Engineer: The target is a DUF2262 domain-containing protein from Chitinophaga lutea.

Target sequence: MQIINKQMDGQVLKGEVLLPGRAQVIQVAFEPDEEIQAPDDEFYAYLISRAAAFVASLSPEAEMAVKEQVSAEITDAAYSQDDEAPIGDAYAQLRDDLQLQQISFFPDDMVWTYSAGTIFAGNIISVQIGYDLEIIEVMVLD

Starting minibinder: SMKVKRTSIYKTIDGIPVVFMKFRGEGEVKRYRYEFKSEEEEKEVKELYEELRKDPTLETLNKLIKILESN

In silico complex, binder last:
Amino acid sequence: MQIINKQMDGQVLKGEVLLPGRAQVIQVAFEPDEEIQAPDDEFYAYLISRAAAFVASLSPEAEMAVKEQVSAEITDAAYSQDDEAPIGDAYAQLRDDLQLQQISFFPDDMVWTYSAGTIFAGNIISVQIGYDLEIIEVMVLD
Amino acid sequence: SMKVKRTSIYKTIDGIPVVFMKFRGEGEVKRYRYEFKSEEEEKEVKELYEELRKDPTLETLNKLIKILESN
């Protein structure tokens, strides 16, 4: 995995990578958990190594499946009335509006950051996701 | 220690700050739509949610749900 434009910003090592099947880079970050007070070079080398193994195994199909699940989670939560599951048009419109912007790598999991420029203009969509691609948390921040 | 998956959506609807929360556990799904009554209440909910994110205990979850159910 080649990381471009590496730069330290506080305790966050930032850069850019090209994911499999993409024409444009995404932002990446390598961050300590709150329990880690003074991360050293070995810490960041470990995170980069873990991220490289993850990215090498990430197919475009798996990335799309995550995107579809994120759209479903948000659509279901936003329509959480006494009604049925979310309507397919709303799901599909959000899915197509979601754009992965950044992956932040932590020791035990990741945070994937999406934008949805039409439906959630100006909002940040934050997804806590394990290295096994299990989604733990989805947040849409105003 | 518990594995409860969470979805939260913060937005303003007709000038009122609102949160939608969904919690998923062992075969059970709970959904809440909550209109914040004050800025202090919104801060309390956000702090409990952050505490839950850092240390997911039943005690913290139950405190949060108690507020969300108080509608």
């Amino acid at each position: 995995m080649q990381i471009i434009n590496k730069q330290m910003d506080g305790q966050v090592l930032k850069g850019e990578v090209l994911l499999p099947g993409r024409a444009q880079v995404i932002q990446v970050a390598f961050e300590p958990d709150e329990e880690i007070q003074a991360p050293d070079d070995e810490f960041y080398a470990y995170l980069i190594s873990r991220a490289a193994a993850f990215v090498a195994s990430l197919s475009p199909e798996a990335e799309m499946a995550v995107k579809e699940q994120v759209s479903a989670e948000i659509t279901d939560a936003a329509y959480s009335q006494d009604d049925e599951a979310p309507i397919g048009d709303a799901y599909a419109q959000l899915r197509d509006d979601l754009q992965l912007q950044q992956i932040s790598f932590f020791p035990d999991d990741m945070v994937w950051t999406y934008s949805a420029g039409t439906i959630f203009a100006g909002n940040i969509i934050s997804v806590q996701i394990g290295y096994d691609l299990e989604i733990i948390e989805v947040m849409v921040l105003d | 220690s518990m594995k409860v998956k969470r979805t939260s959506i913060y937005k303003t609807i007709d000038g009122i700050p609102v949160v939608f929360m969904k919690f998923r556990g062992e075969g059970e799904v709970k959904r809440y739509r909550y209109e914040f009554k004050s800025e202090e209440e919104e801060k309390e909910v956000k702090e409990l949610y952050e505490e839950l994110r850092k240390d997911p205990t039943l005690e913290t979850l139950n405190k949060l749900i108690k507020i969300l159910e108080s509608n």

Analyst: Every structure and binding outcome here is a prediction, with no measured affinity behind it.

Engineer: The first variant makes the binder swaps T7I, I9T, R33W and E50M. What do the original residues touch?

Analyst: On the target, T7 hydrogen-bonds to E73 and lies against A77 and V138, while I9 nestles among I74, A77, A78 and V140. R33 grazes Q81, and E50 has no lasting partner. The variant is a large predicted loss, with no reliable placement on the target. A polar threonine may suit I9's hydrophobic site poorly, but no swap is isolated.

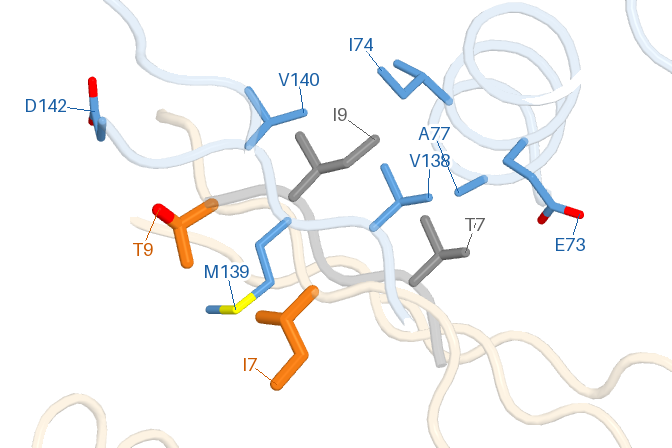
I9T and T7I are laid onto the earlier pose near target E73, I74, A77 and V140, with old side chains gray, new ones orange and target residues blue. Dashes in these pictures mark polar contacts in a single prediction; the description keeps to bonds found in a majority of the models.

Engineer: What about R53N, in the binder's helix?

Analyst: R53 forms a salt bridge with target E137 and packs against it and M139. The predicted effect is negative. Asparagine manages only a hydrogen bond to E137, and binder R6 loses its bridge there too. This acidic spot probably prefers a long, positive side chain.

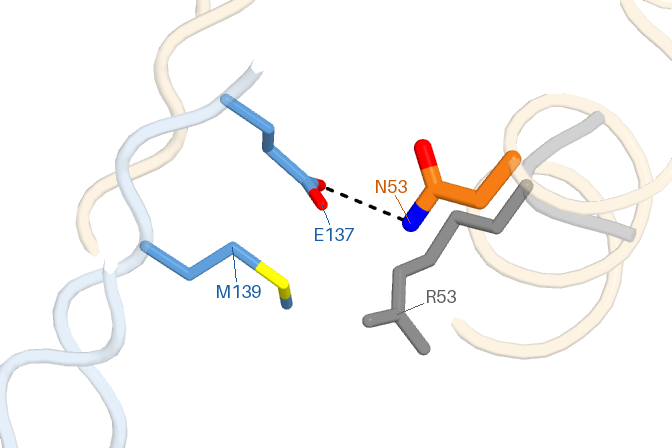
R53N is shown with target E137 and M139.

Engineer: And R53K, replacing that same arginine?

Analyst: It is computed to be neutral, so the starting design remains the incumbent. Lysine keeps the bridge to target E137 but leaves M139, suggesting that charge and reach matter more than that packing.

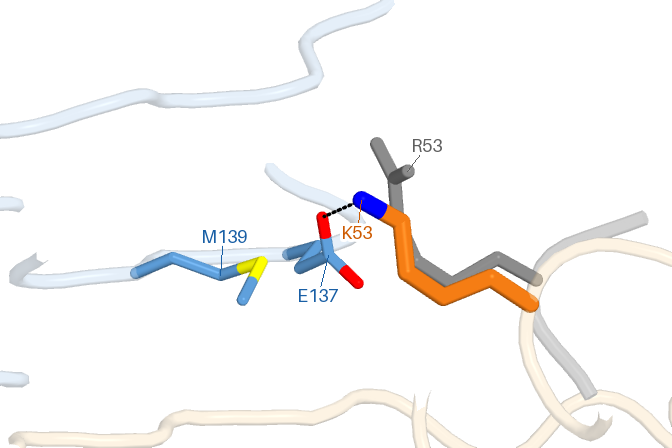
R53K is shown beside target E137 and M139.

Engineer: What does S8V do in the binder's first strand?

Analyst: S8 pairs through backbone hydrogen bonds with target V138 and V140. The swap is a large predicted gain and gives a new incumbent. The pairing persists, and binder Y10 now reaches target L141. Valine favors β-strands, so it may steady the binder's edge against the target's strand.

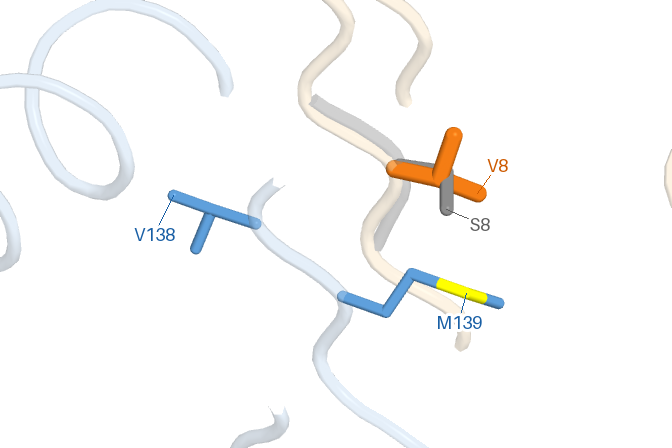
S8V is shown with target V138 and M139.

Engineer: How about Y10S, K11N, R31H and Y49P together?

Analyst: Y10 pairs with target V140 and touches L141, K11 rests on F120, R31 bonds to D76 and S80, and Y49 engages E137 and M139. The set is computed to be strongly unfavorable, and no dependable complex emerges. Proline could disrupt the helix, though the other swaps may also remove useful contacts.

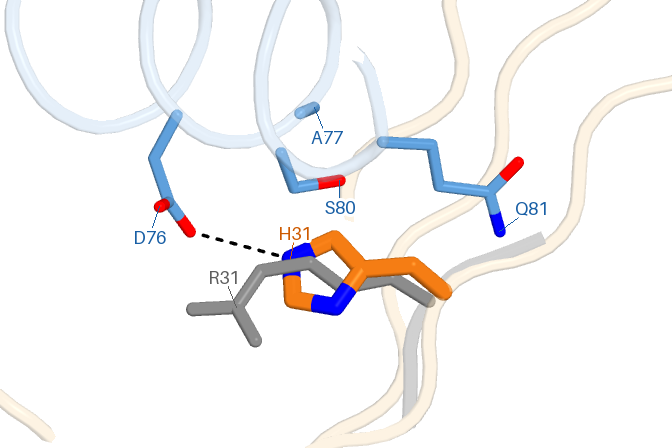
R31H is shown near target D76, S80 and Q81.

Engineer: Next are K5R, V8A, K22L and R24S.

Analyst: K5 bridges to target E134, V8 pairs with the target's strand, K22 bridges to E73 and D76, and R24 to E73. The predicted effect is strongly negative. R5 finds E73 and A8 still pairs, but L22 only packs on D76 and A77, and S24 drifts free. Lost charge pairing and alanine's weaker strand preference are both plausible causes.

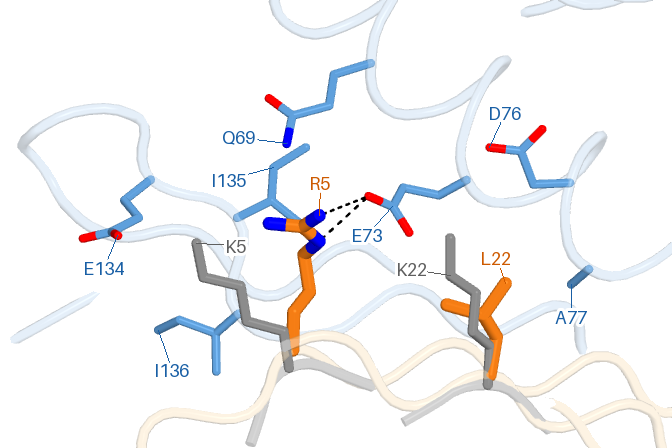
K5R and K22L are shown with target E73, D76, A77 and E134.

Engineer: What happens with I9M, K11S, R31N and R33M?

Analyst: In the incumbent, I9 contacts target I74, A78 and V140, K11 touches F120, R31 holds D76 and S80, and R33 has no regular partner. This is a predicted loss. M9 trades I74 for F120, S11 merely brushes D142, N31 gives up the D76 bridge, and M33 meets Q81. A poorer fit at position 9 or the missing bridge could be responsible.

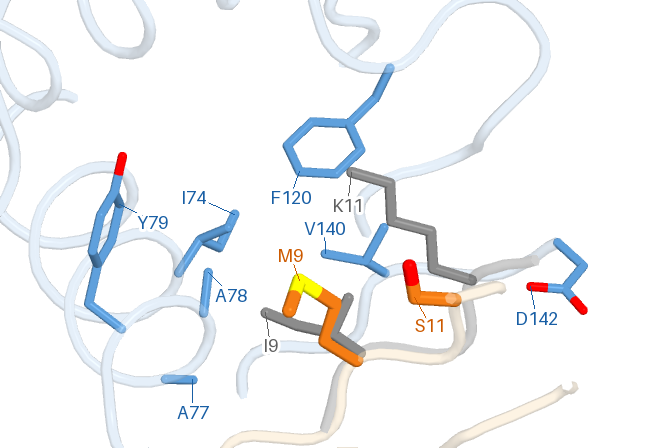
I9M and K11S are shown near target I74, A78, F120 and D142.

Engineer: And T7R, I9Y, R53Y and K54N?

Analyst: T7 and I9 cover the target's patch around A77, V138 and V140, R53 bridges to E137, and K54 skims E34. The result is a large predicted loss, without a trustworthy pose. Bulky residues may crowd the patch, and tyrosine cannot supply R53's charge.

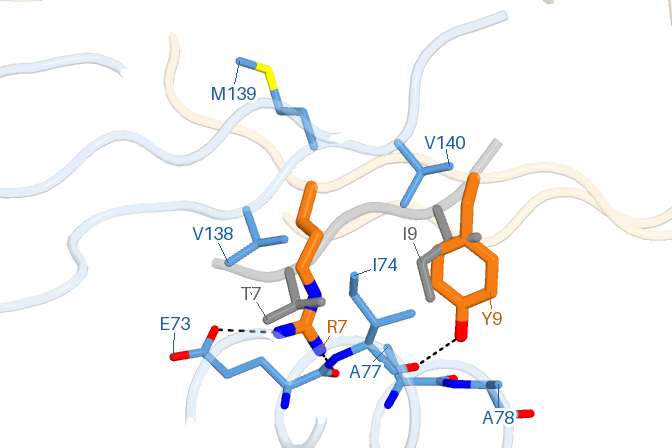
I9Y and T7R are shown with target E73, I74, A77 and V140.

Engineer: How do R6D, I9V, F20S and R33Q fare?

Analyst: R6 pairs with the backbone of target I136 and V138 and bridges to E137. I9 fills its hydrophobic site, F20 covers A77 and A78, and R33 is unengaged. The combination is computed to be highly unfavorable. D6 still pairs but puts an acid beside E137, V9 loses I74 and A78, S20 hardly reaches the alanines, and Q33 touches Q81. Repulsion and thinner packing probably add up.

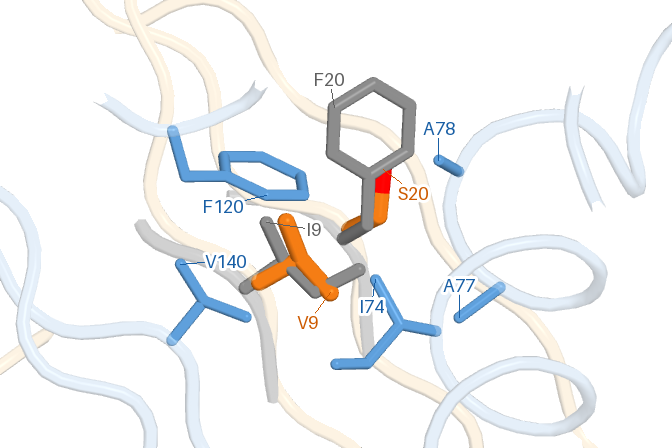
I9V and F20S are shown with target I74, A77, A78 and V140.

Engineer: What of K5F, R6G, I9Q and K22Q?

Analyst: K5, R6 and K22 bridge to the target's acids, and I9 sits against I74, A78 and V140. A large loss is predicted, and the binder finds no convincing position. Removing those charges, loosening the strand with glycine and making position 9 polar could each contribute.

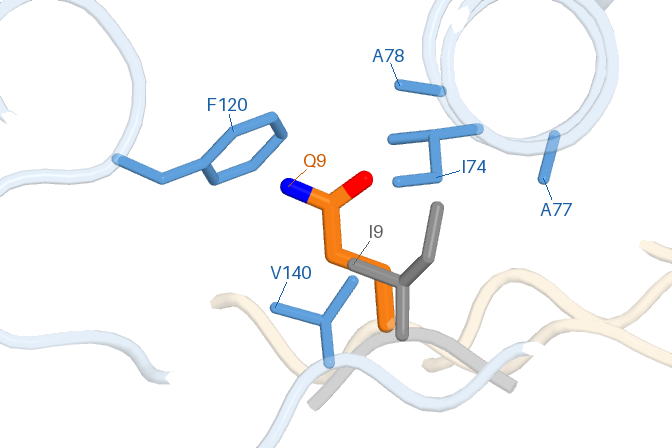
I9Q is shown among target I74, A78 and V140.

Engineer: And K5L alone?

Analyst: K5 lies against target E134 in a salt bridge. The predicted effect is positive, and this variant becomes the incumbent. Leucine packs against target E73, I135 and I136, while binder Y10 picks up M139 and T7 drops its bond to E73. The new packing seems to outweigh the lost polar contacts.

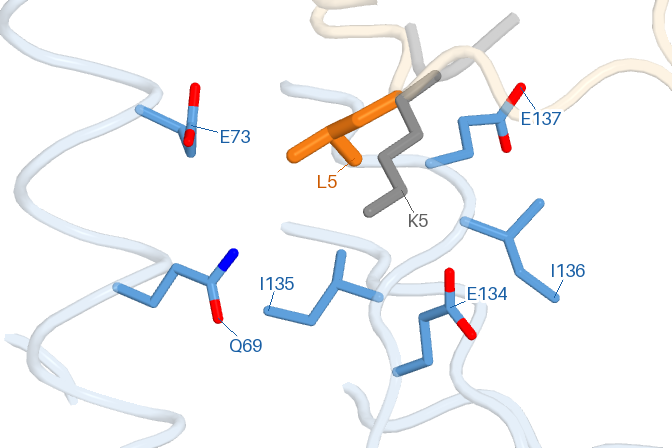
K5L is shown with target E73, E134, I135 and I136.

Engineer: From there, what about L5I, T7A, K11M and R53K?

Analyst: L5 has the packing just described, T7 contacts target A77 and V138, K11 grazes D142, and R53 holds E137 and M139. The variant is computed to be unfavorable. I5 and A7 make only glancing contact, M11 meets F120, and K53 keeps its bridge. Since R53K was neutral earlier, looser packing at 5 and 7 is the likelier cause.

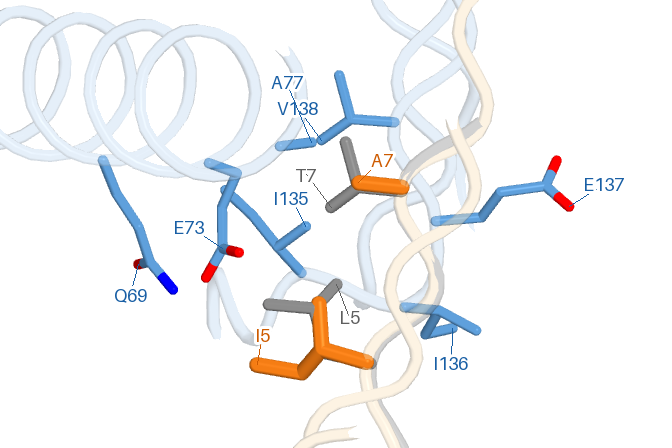
L5I and T7A are shown near target E73, A77, I135 and V138.

Engineer: What does R6S do by itself?

Analyst: R6 combines strand pairing with packing and a salt bridge at target E137. The swap brings a predicted loss. Serine keeps the backbone bonds but leaves E137, so the arginine side chain appears to add something that pairing alone cannot.

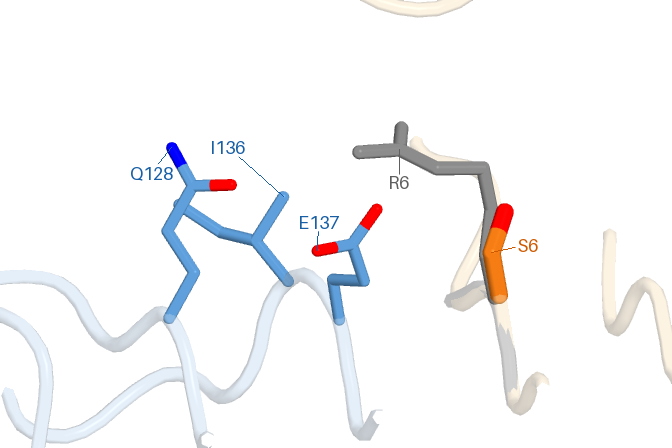
R6S is shown with target Q128, I136 and E137.

Engineer: Now M2I, L5K, R24E and G25T.

Analyst: M2 and G25 make no lasting contact, L5 packs on target E73, I135 and I136, and R24 bridges to E73. Together the swaps are a predicted gain, and all pass into the new incumbent. The restored K5 now bridges to E73 and touches I135, while binder K3 pairs with target E134 and binder T12 bonds to target D142. I2 and T25 stay off the target, and E24 sits near the like-charged E73. The added bonds may offset that repulsion, or threonine may firm up the second strand, but no single swap can be credited.

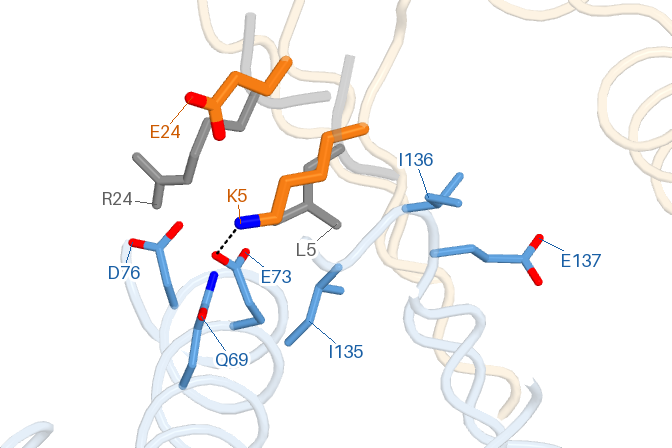
L5K and R24E are shown with target E73, D76 and I135.

Engineer: How about V4L, R6M, T7D and F20R?

Analyst: V4 brushes target I136, R6 holds the strand and E137, T7 touches A77 and V138, and F20 covers A77 and A78. The predicted effect is sharply negative. L4 loses contact, M6 no longer pairs, and R20 keeps only A78. D7 bonds to V138's backbone but brings its charge near E73. The strand pairing probably frays.

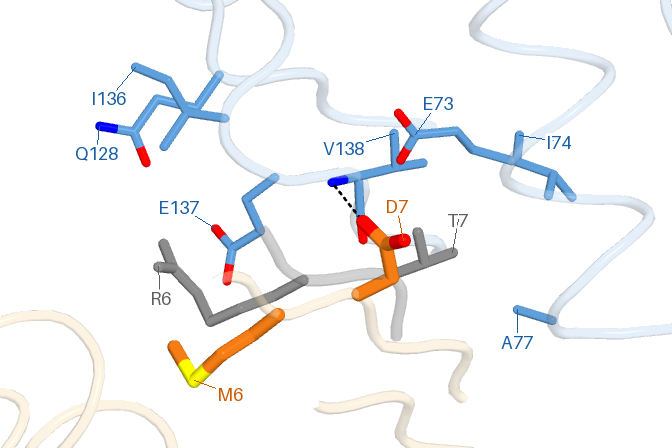
T7D and R6M are shown near target E73, A77, E137 and V138.

Engineer: And E39P, in the helix?

Analyst: E39 has no steady partner on the target. Essentially no change is predicted, and the incumbent stays. Proline makes no contact either, and is probably tolerated because it falls near the helix's start.

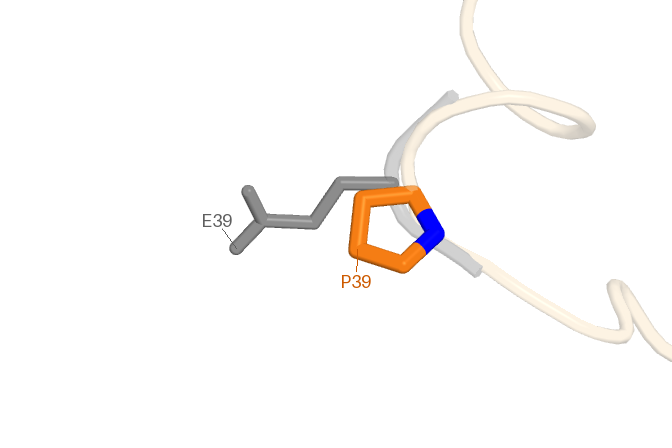
E39P is shown with no target residue close enough to draw.

Engineer: What about Y10H?

Analyst: Y10 packs against target M139 and L141 and pairs with V140. The swap is computed to be neutral and is not kept. Histidine retains the backbone bond but loses the packing, while binder V8 picks up M139. The backbone seems to matter most here.

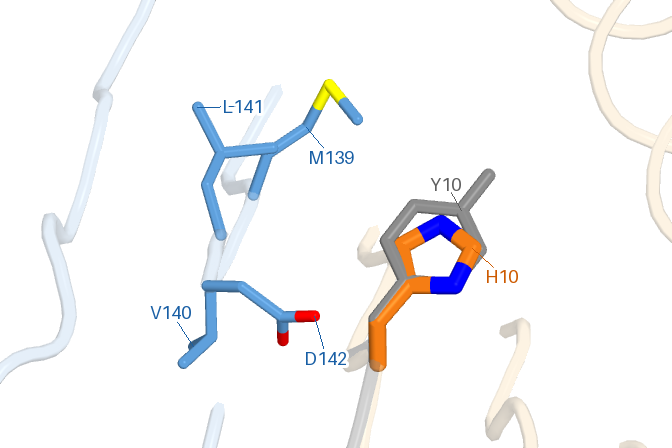
Y10H is shown with target M139, V140 and L141.

Engineer: And I9F?

Analyst: I9 fits against target I74, A78 and V140. Phenylalanine is computed to be unfavorable. It reaches F120 but gives up I74, as methionine and valine did, and binder Y10 loses target L141. Shape apparently counts as well as hydrophobicity.

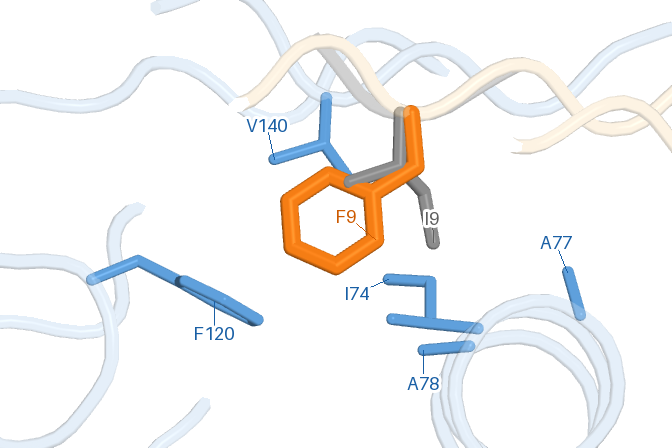
I9F is shown with target I74, A78, F120 and V140.

Engineer: Which design comes out best overall?

Analyst: The one carrying M2I, S8V, R24E and G25T, with position 5 back at lysine. It is a large predicted gain over the start, with a confidently modelled interface.

Final sequence: SIKVKRTVIYKTIDGIPVVFMKFETEGEVKRYRYEFKSEEEEKEVKELYEELRKDPTLETLNKLIKILESN

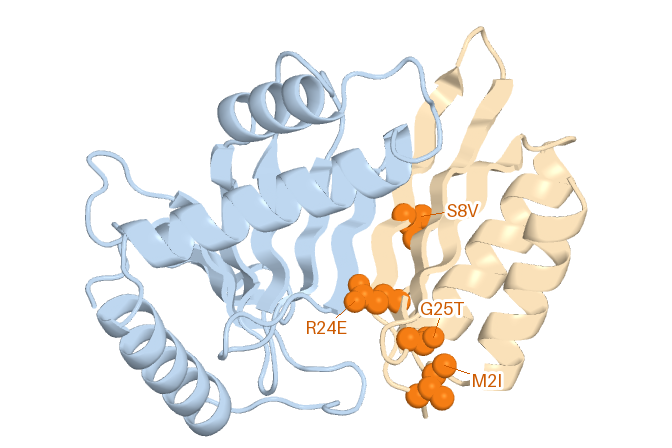
The final complex shows the target in pale blue, the binder in pale orange and side chains that differ from the start as orange spheres.

Engineer: So what does this target want from a binder?

Analyst: The predictions favor an edge strand whose positions 6, 8 and 10 pair with target I136, V138 and V140, with strand-forming valine at 8. They favor isoleucine at 9 against target I74, A78 and V140, with T7 and F20 covering the neighboring patch, although those two were changed only alongside other swaps.

Around that core, they favor long, positive side chains: arginine at 6 and arginine or lysine at 53 for target E137 and, less certainly, K22 and R31 for target E73 and D76. Position 5 can use leucine or lysine, depending on context, and position 10 accepts histidine. They disfavor short, neutral residues at 6 or 53 and an aromatic ring at 9. Acids at 6 or 7 and polar residues at 9 also look worth avoiding, though that evidence comes from combined swaps.